Design review: a nanobody against an LprI-like N-terminal domain

Y50 is the only aromatic residue in the patch of target surface considered here, and it stands among acids. The target is the lysozyme inhibitor LprI-like N-terminal domain-containing protein from Oceanospirillales. Around Y50, its helices present E43, E46, D54, E75, E78 and E82, along with the neutral Q71 and Q74 and the greasy L39, A47, L53, L57 and L72. A binder for this surface has to answer a great deal of negative charge and make use of a few patches without any.

Every pose and every verdict on binding below came out of structure prediction; none was measured.

Target sequence: MNKMISLLFAFVSLSAFATDAAPDCQNATTTMEINQCALLQLEMAEAEMYRYLDAALNDHEADASLVESIQLAQEAWEGYREAHCDAVYTQWRDGTIRGVMSLSCKKQLTQARTHTLWASFLITMEGESSLPEPEH

The binder is a nanobody, a single antibody domain that usually makes contact through three loops, CDR1, CDR2 and CDR3. Residues are numbered sequentially along the chain, not by an antibody scheme. The starting design had no pose that could be trusted, so its contacts could not be read at the outset.

Starting nanobody: EVQLQASGGGLVQAGGSLRLSCAASRSIYDTKTTGWYRQAPGKQRELVASIKRSGRKDYPDSVKGRFAISRDNAENTVYLQMNSLKPEDTAVYYCNTETDYGLQFWGQGTQVTVSS

Modelled complex:
Amino acid sequence: MNKMISLLFAFVSLSAFATDAAPDCQNATTTMEINQCALLQLEMAEAEMYRYLDAALNDHEADASLVESIQLAQEAWEGYREAHCDAVYTQWRDGTIRGVMSLSCKKQLTQARTHTLWASFLITMEGESSLPEPEH
Amino acid sequence: EVQLQASGGGLVQAGGSLRLSCAASRSIYDTKTTGWYRQAPGKQRELVASIKRSGRKDYPDSVKGRFAISRDNAENTVYLQMNSLKPEDTAVYYCNTETDYGLQFWGQGTQVTVSS
Repeated sequence: MNKMISLLFAFVSLSAFATDAAPDCQNATTTMEINQCALLQLEMAEAEMYRYLDAALNDHEADASLVESIQLAQEAWEGYREAHCDAVYTQWRDGTIRGVMSLSCKKQLTQARTHTLWASFLITMEGESSLPEPEH
Repeated sequence: EVQLQASGGGLVQAGGSLRLSCAASRSIYDTKTTGWYRQAPGKQRELVASIKRSGRKDYPDSVKGRFAISRDNAENTVYLQMNSLKPEDTAVYYCNTETDYGLQFWGQGTQVTVSS
């Protein structure tokens, strides 16, 4: 009886925040629509990368030194992505597409990072993996 | 703009456990650090747990070994598991995010009360 009440309040969660329709990214034409779609694509790539990162940290949780090394490598990569894509933003600073170029840069680097995490930390010596090879 | 909603507080006896949830709006994870702070009446707000987007976690000595922070990226949610609760853990608990540029966003507090 009381256990079912606990399940009910868990349902007033994050889904209530998403109210507006997602943009039609196949038909985006305005600068606002194109930027929103680029941001959405980056957010999806980031969610996927963190899923693979968390799997790697979990698979190696018994090895604290390796976990720390993976985390430090991730932090260094985050700094690299920021600096590199800031350079792309600077390259396009006089154009209306500079935001899209920077977001696309971040998305591409994030997708590549996901594959690197998988290849480096999620494949066993037998070639088995807890997650599939990223489709990037 | 990030909106944060903290939940899971309540009244619990000493030695008990609670799990706090911090739900973020869909604009997540450009943040450098997400964490939990607490403030007891008449005291300064203090860090209780933090997690960087790399997964690195930090705890003050007062809660180390008893509290555990975790995240669920699919749900944009950060959790604080609080075990072996003591009366001195009684406080309002706040979740917080901090961006790379030092901007901070705070959730509403959730009250945790530990009776002896």

1. The first round tested R to F at position 53, in the middle of CDR2. The substitution underperformed the starting design in silico, so the start remained the running best. Neither version was placed reliably on the target, so no contact can be cited for or against it. One plausible reason is charge: phenylalanine gives up arginine's positive charge, which should be useful near so acidic a surface.

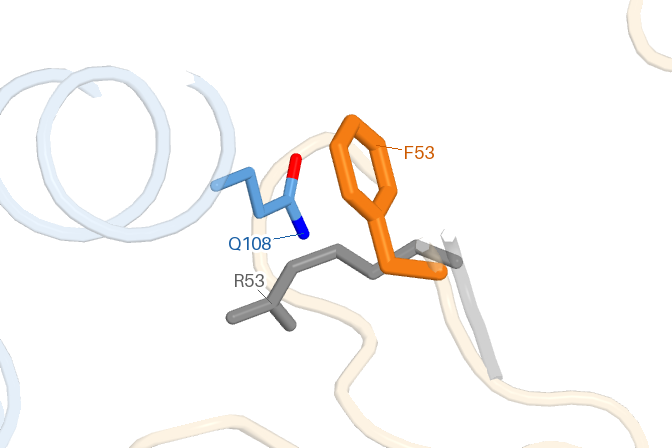
R to F at binder position 53, with the old binder laid onto the new pose and target residue Q108 drawn (old side chain gray, new one orange, target blue). Dashes in these pictures mark polar contacts in a single prediction; the text counts only contacts that most of the models share.

2. Round two moved to CDR3, with Y to F at position 101. The result was a predicted loss, and the starting design was kept. This substitution removes only a hydroxyl, leaving the aromatic ring in place. The lost polar group may have mattered, but with no dependable pose before or after, the contacts could not show how.

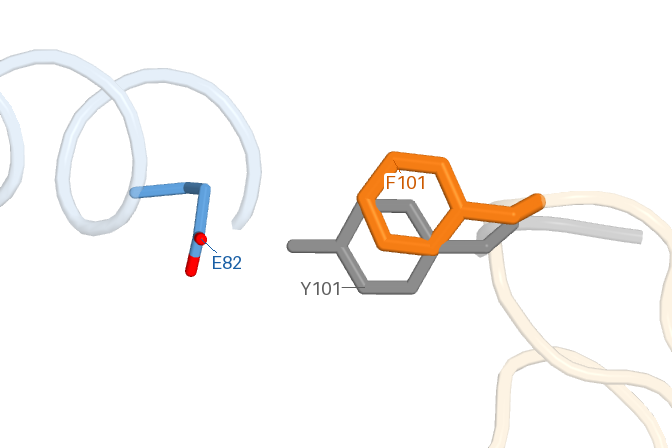
Y to F at binder position 101, with target residue E82 drawn.

3. In round three the substitution was R to F at position 26, at the start of CDR1. It too underperformed in silico, and the start stayed in place. A long, positively charged side chain had been exchanged for a flat, uncharged one. Whether R26 ever met the target was unclear, since neither pose was reliable, and the contacts leave this result unexplained.

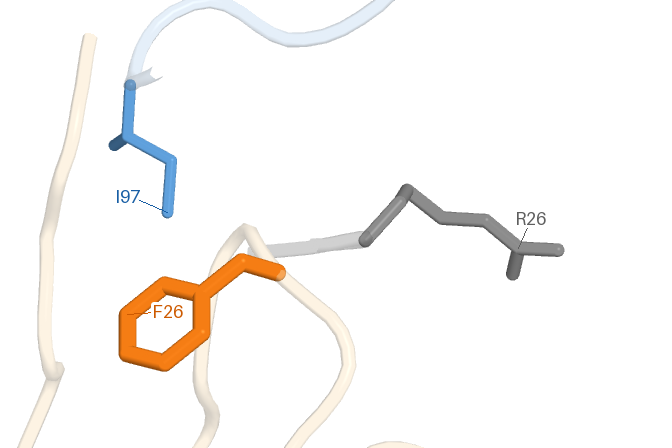
R to F at binder position 26, with the old binder laid onto the new pose and target residue I97 drawn.

4. Round four returned to position 53 in CDR2, this time with R to Q. The design was again predicted to bind less well than the start, which was retained. Glutamine is polar, as arginine is, but carries no charge. Since both F and Q fell short here, the missing positive charge is a reasonable suspect, though there was still no trustworthy pose to test the idea against.

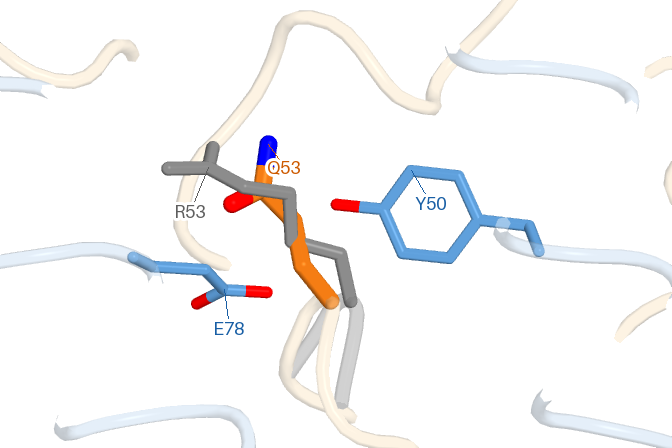
R to Q at binder position 53, with the old binder laid onto the new pose and target residues Y50 and E78 drawn.

5. Round five made one of the smallest changes possible, G to A at position 55 in CDR2. It brought a predicted gain and became the running best. The nanobody now had a confident pose, in which the backbone of A55 hydrogen-bonded to the target's Q71. The side chain itself adds only a methyl group. Alanine is less flexible than glycine, so it may have helped the loop hold a shape that suits the target.

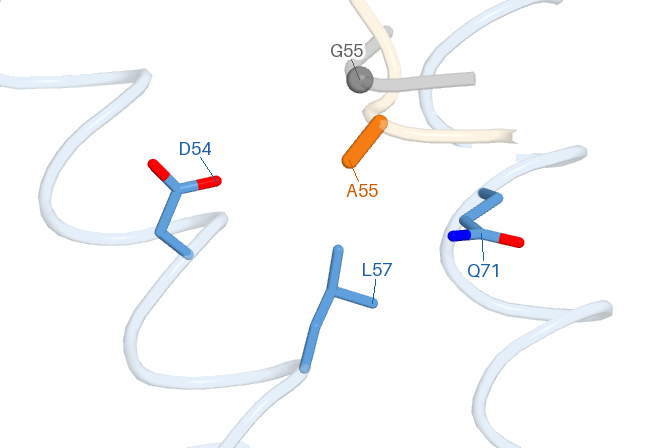
G to A at binder position 55, with target residues D54, L57 and Q71 drawn.

6. Next came R to K at position 56, one step further along CDR2. This was a large predicted loss, and the A55 design was kept. In the running best, R56 lay against the target's Q71, L72 and E75 and formed a salt bridge with E75. With lysine the confident pose disappeared. Both side chains are positively charged, so charge alone does not account for the drop; arginine's broader head group probably covers this patch better.

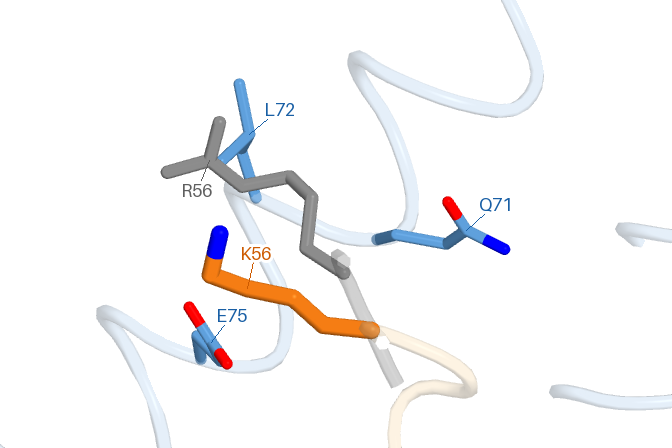
R to K at binder position 56, with target residues Q71, L72 and E75 drawn.

7. Round seven repeated Y to F at position 101 in CDR3, now on the A55 design. It underperformed the running best in silico and was not carried forward. Y101 had made only marginal contact with the target's E82, and the phenylalanine version had no reliable pose. Losing a polar hydroxyl close to an acid may have contributed, but so slight a contact is thin evidence for any explanation.

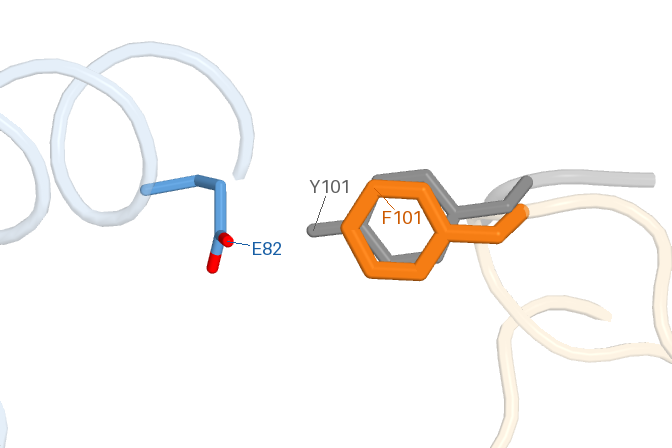
Y to F at binder position 101 in the A55 design, with target residue E82 drawn.

8. Round eight made two substitutions in CDR2 together, S to V at position 54 and R to N at position 56. The pair gave a large predicted loss, and the running best was unchanged. Before the change, S54 rested against Q71, Q74 and E75 and hydrogen-bonded to E75, while R56 covered Q71, L72 and E75 and held a salt bridge with E75. Afterward no confident pose remained. Valine cannot form a side-chain hydrogen bond and asparagine has no charge, so either could have done harm; the round did not separate them.

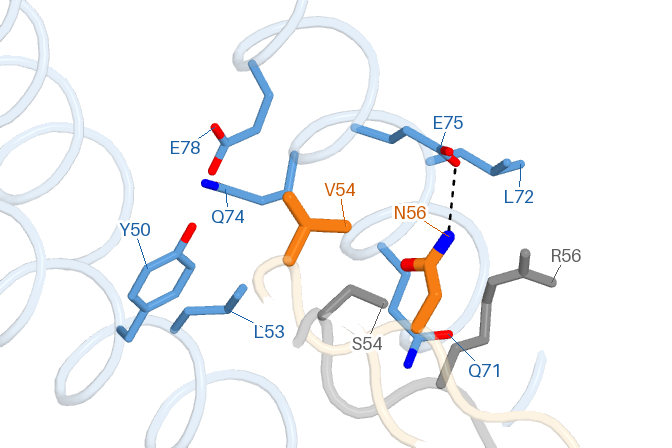
S to V at position 54 and R to N at position 56 of the binder, with target residues Y50, L53, Q71, L72, Q74, E75 and E78 drawn.

9. Round nine tested R to N at position 56 by itself. On its own it was still a large predicted loss, and the A55 design stood. The contacts at stake were the same: packing across Q71, L72 and E75, and the salt bridge with E75. Asparagine is shorter and neutral, so it probably could not replace either. This change was therefore enough to spoil the prediction unaided, while the effect of valine at position 54 remained unknown.

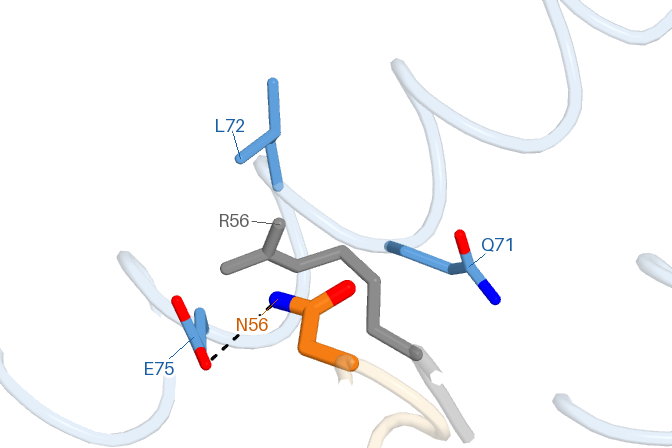
R to N at binder position 56, with target residues Q71, L72 and E75 drawn.

10. Round ten brought back R to F at position 53, this time on a design with a readable pose. It fell far below the running best in silico and was dropped. R53 had been lying against the target's Y50 and E78 and forming a salt bridge with E78; the phenylalanine version had no confident pose. Phenylalanine could in principle sit beside Y50, but it cannot pair with E78, and that missing charge is the likeliest cost.

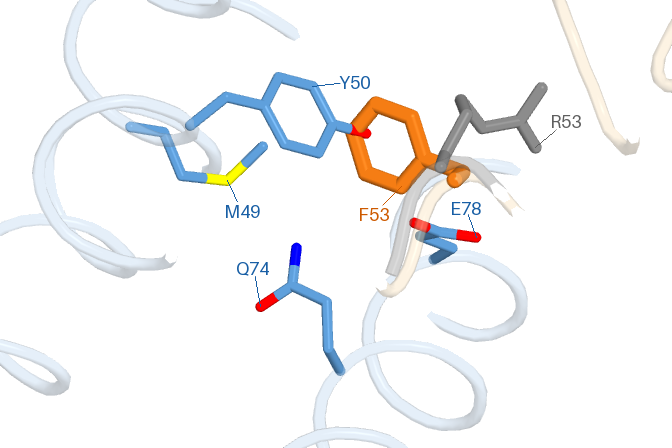
R to F at binder position 53, with the variant laid onto the earlier design's pose and target residues M49, Y50, Q74 and E78 drawn.

11. Round eleven reversed a charge in CDR1, with D to K at position 30. The result was a predicted gain, and the design with K30 and A55 became the running best. The old aspartate had sat close to the target's E46, negative near negative. The new lysine packed against E43 and formed a salt bridge with it. The pose also shifted, and the binder's Y29 now rested on E46 and A47. Replacing repulsion with attraction is the simplest reading, although the shift may have contributed.

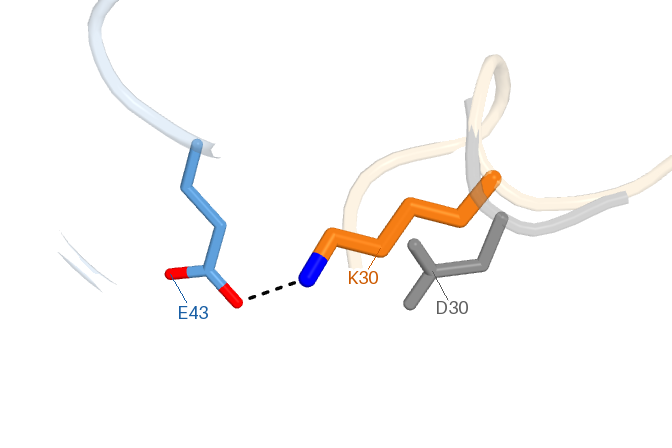
D to K at binder position 30, with target residue E43 drawn.

12. Round twelve tried R to K at position 56 once more, on the new background. It was another large predicted loss, and the K30 design was kept. In this pose R56 packed on Q71, L72 and E75, and the confident pose vanished when lysine took its place. As before, the positive charge was preserved, which again suggests that the size and shape of arginine's head group matter here.

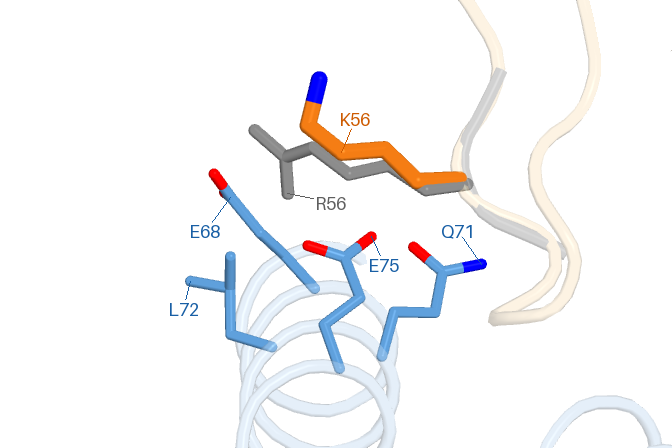
R to K at binder position 56 in the K30 design, with the variant laid onto the earlier design's pose and target residues E68, Q71, L72 and E75 drawn.

13. Round thirteen put the opposite exchange, K to R, at position 52, near the start of CDR2. The prediction was essentially level with the running best, which was retained. K52 had only grazed the target's E75, whereas R52 formed a salt bridge with it. At the same time, the binder's R56 lost its packing on Q71 and L72. The new contact and the lost ones may simply have offset each other.

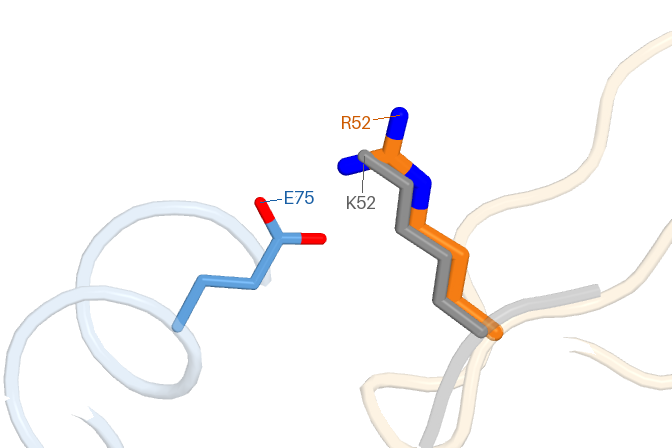
K to R at binder position 52, with target residue E75 drawn.

14. Round fourteen changed two CDR1 residues at once, Y to W at position 29 and T to F at position 31. Together they outperformed the running best in silico and were carried forward. Y29 had packed on E46, A47 and Y50, and its side chain had hydrogen-bonded to the backbone of E43. W29 gave up that bond but packed on all four residues. Tryptophan's larger aromatic surface may have helped, but position 31 had no steady target contact before or after, and the two substitutions were never tested apart.

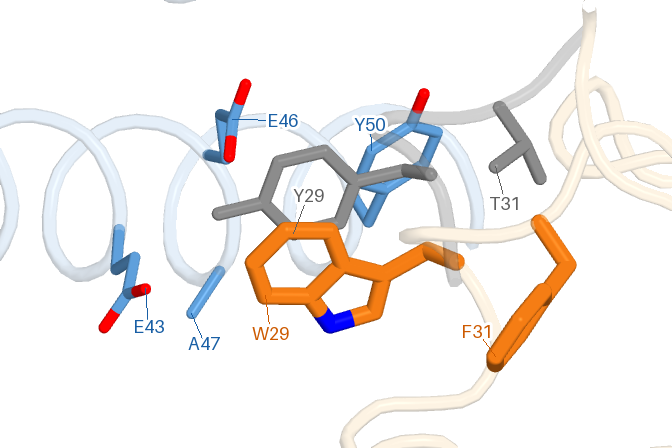
Y to W at position 29 and T to F at position 31 of the binder, with target residues E43, E46, A47 and Y50 drawn.

15. Round fifteen paired R to K at position 56 in CDR2 with L to E at position 103 in CDR3. The double variant came out about even with the running best, so the latter stayed. R56 had packed on Q71 and L72 and bridged to E75; K56 made only fleeting contact with Q71 and E75. Position 103 had no steady contact with the target in either form. A weakened contact without a matching drop was puzzling, and the pair alone could not resolve it.

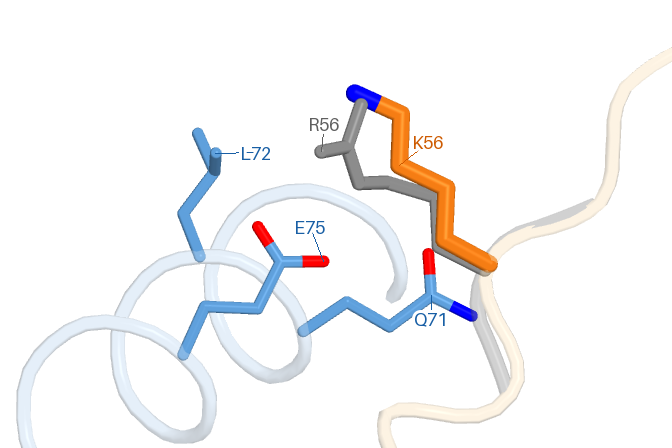
R to K at binder position 56, from the variant that also carried L to E at position 103, with target residues Q71, L72 and E75 drawn.

16. Round sixteen isolated the first half of that pair, R to K at position 56. Alone, it was a large predicted loss, and the running best held. K56 still packed on Q71, but the contact with L72 and the salt bridge with E75 were gone. Lysine's narrower head group probably covers less of the patch. Set beside the previous round, this implies that glutamate at position 103 had offset much of the damage.

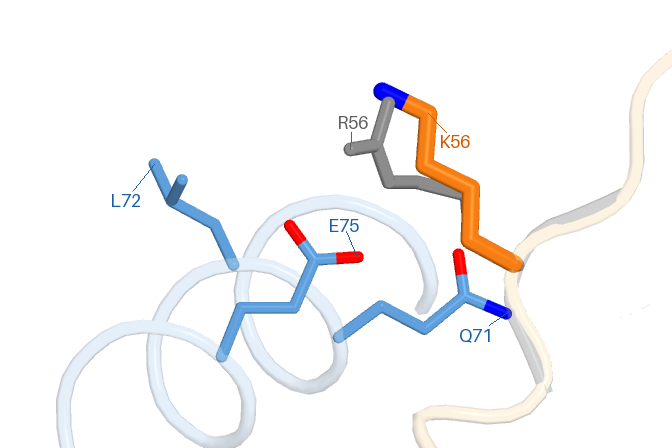
R to K at binder position 56 on its own, with target residues Q71, L72 and E75 drawn.

17. Round seventeen isolated the other half, L to E at position 103 in CDR3. It delivered a predicted gain over the running best and replaced it. The contacts do not explain why: neither L103 nor E103 steadily touched the target, and R53 even lost its packing on E78. A negative residue would not be expected to gain from direct contact with this acidic surface, so any benefit was presumably indirect.

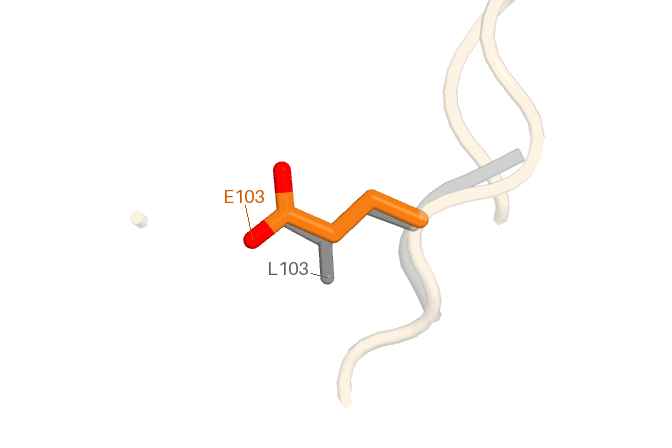
L to E at binder position 103, where no target residue is close enough to be drawn.

The overall best was therefore the design from round seventeen, carrying W29, K30, F31, A55 and E103. It was predicted to be far better than the start, and its modelled interface was confident.

Final nanobody: EVQLQASGGGLVQAGGSLRLSCAASRSIWKFKTTGWYRQAPGKQRELVASIKRSARKDYPDSVKGRFAISRDNAENTVYLQMNSLKPEDTAVYYCNTETDYGEQFWGQGTQVTVSS

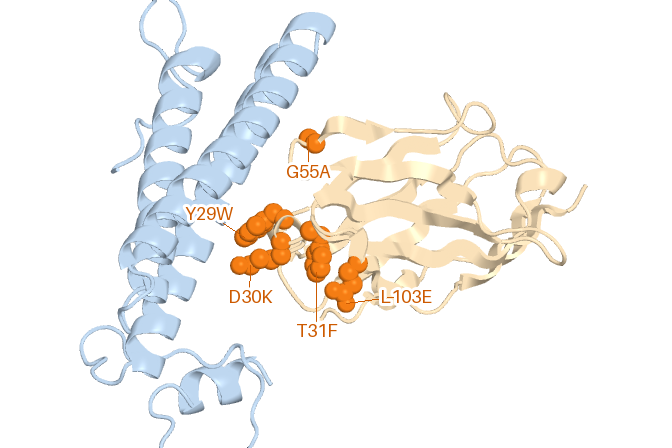
The whole final complex, with the target pale blue, the binder pale orange, and the side chains that differ from the start shown as orange spheres.

What this target wants from a binder, as far as the predictions go, is positive charge set precisely among its acids, with an aromatic residue alongside. CDR2 carries much of the interface. Position 56 favors arginine, which in the final model packs on Q71 and L72 and bridges to E75; asparagine lost heavily, and so did lysine whenever it was tested alone. Position 53 also favors arginine, which packs on Y50 and pairs with E78, while neutral F and Q both fell short. At position 55, alanine was preferred to glycine, and its backbone bonds to Q71. Serine at position 54 packs on Q71, Q74 and E75 and hydrogen-bonds to E75, so a small polar residue looks sensible there, though valine was tested only alongside a harmful change.

In CDR1, position 30 favors a positive side chain facing E43 over a negative one near E46. Position 29 suits a large aromatic: in the final model W29 packs on E46, A47 and Y50 and hydrogen-bonds to E46. Its advantage over tyrosine remains tied to the untested share of F31. The framework residue R71, never varied, forms a salt bridge with D54 and is worth keeping.

In CDR3, the predictions favor tyrosine over phenylalanine at position 101 and glutamate over leucine at position 103, the latter for reasons the contacts do not reveal. The main things to avoid are acids placed directly against the target's glutamates, neutral replacements for R53 or R56, and the assumption that lysine can stand in for arginine at position 56.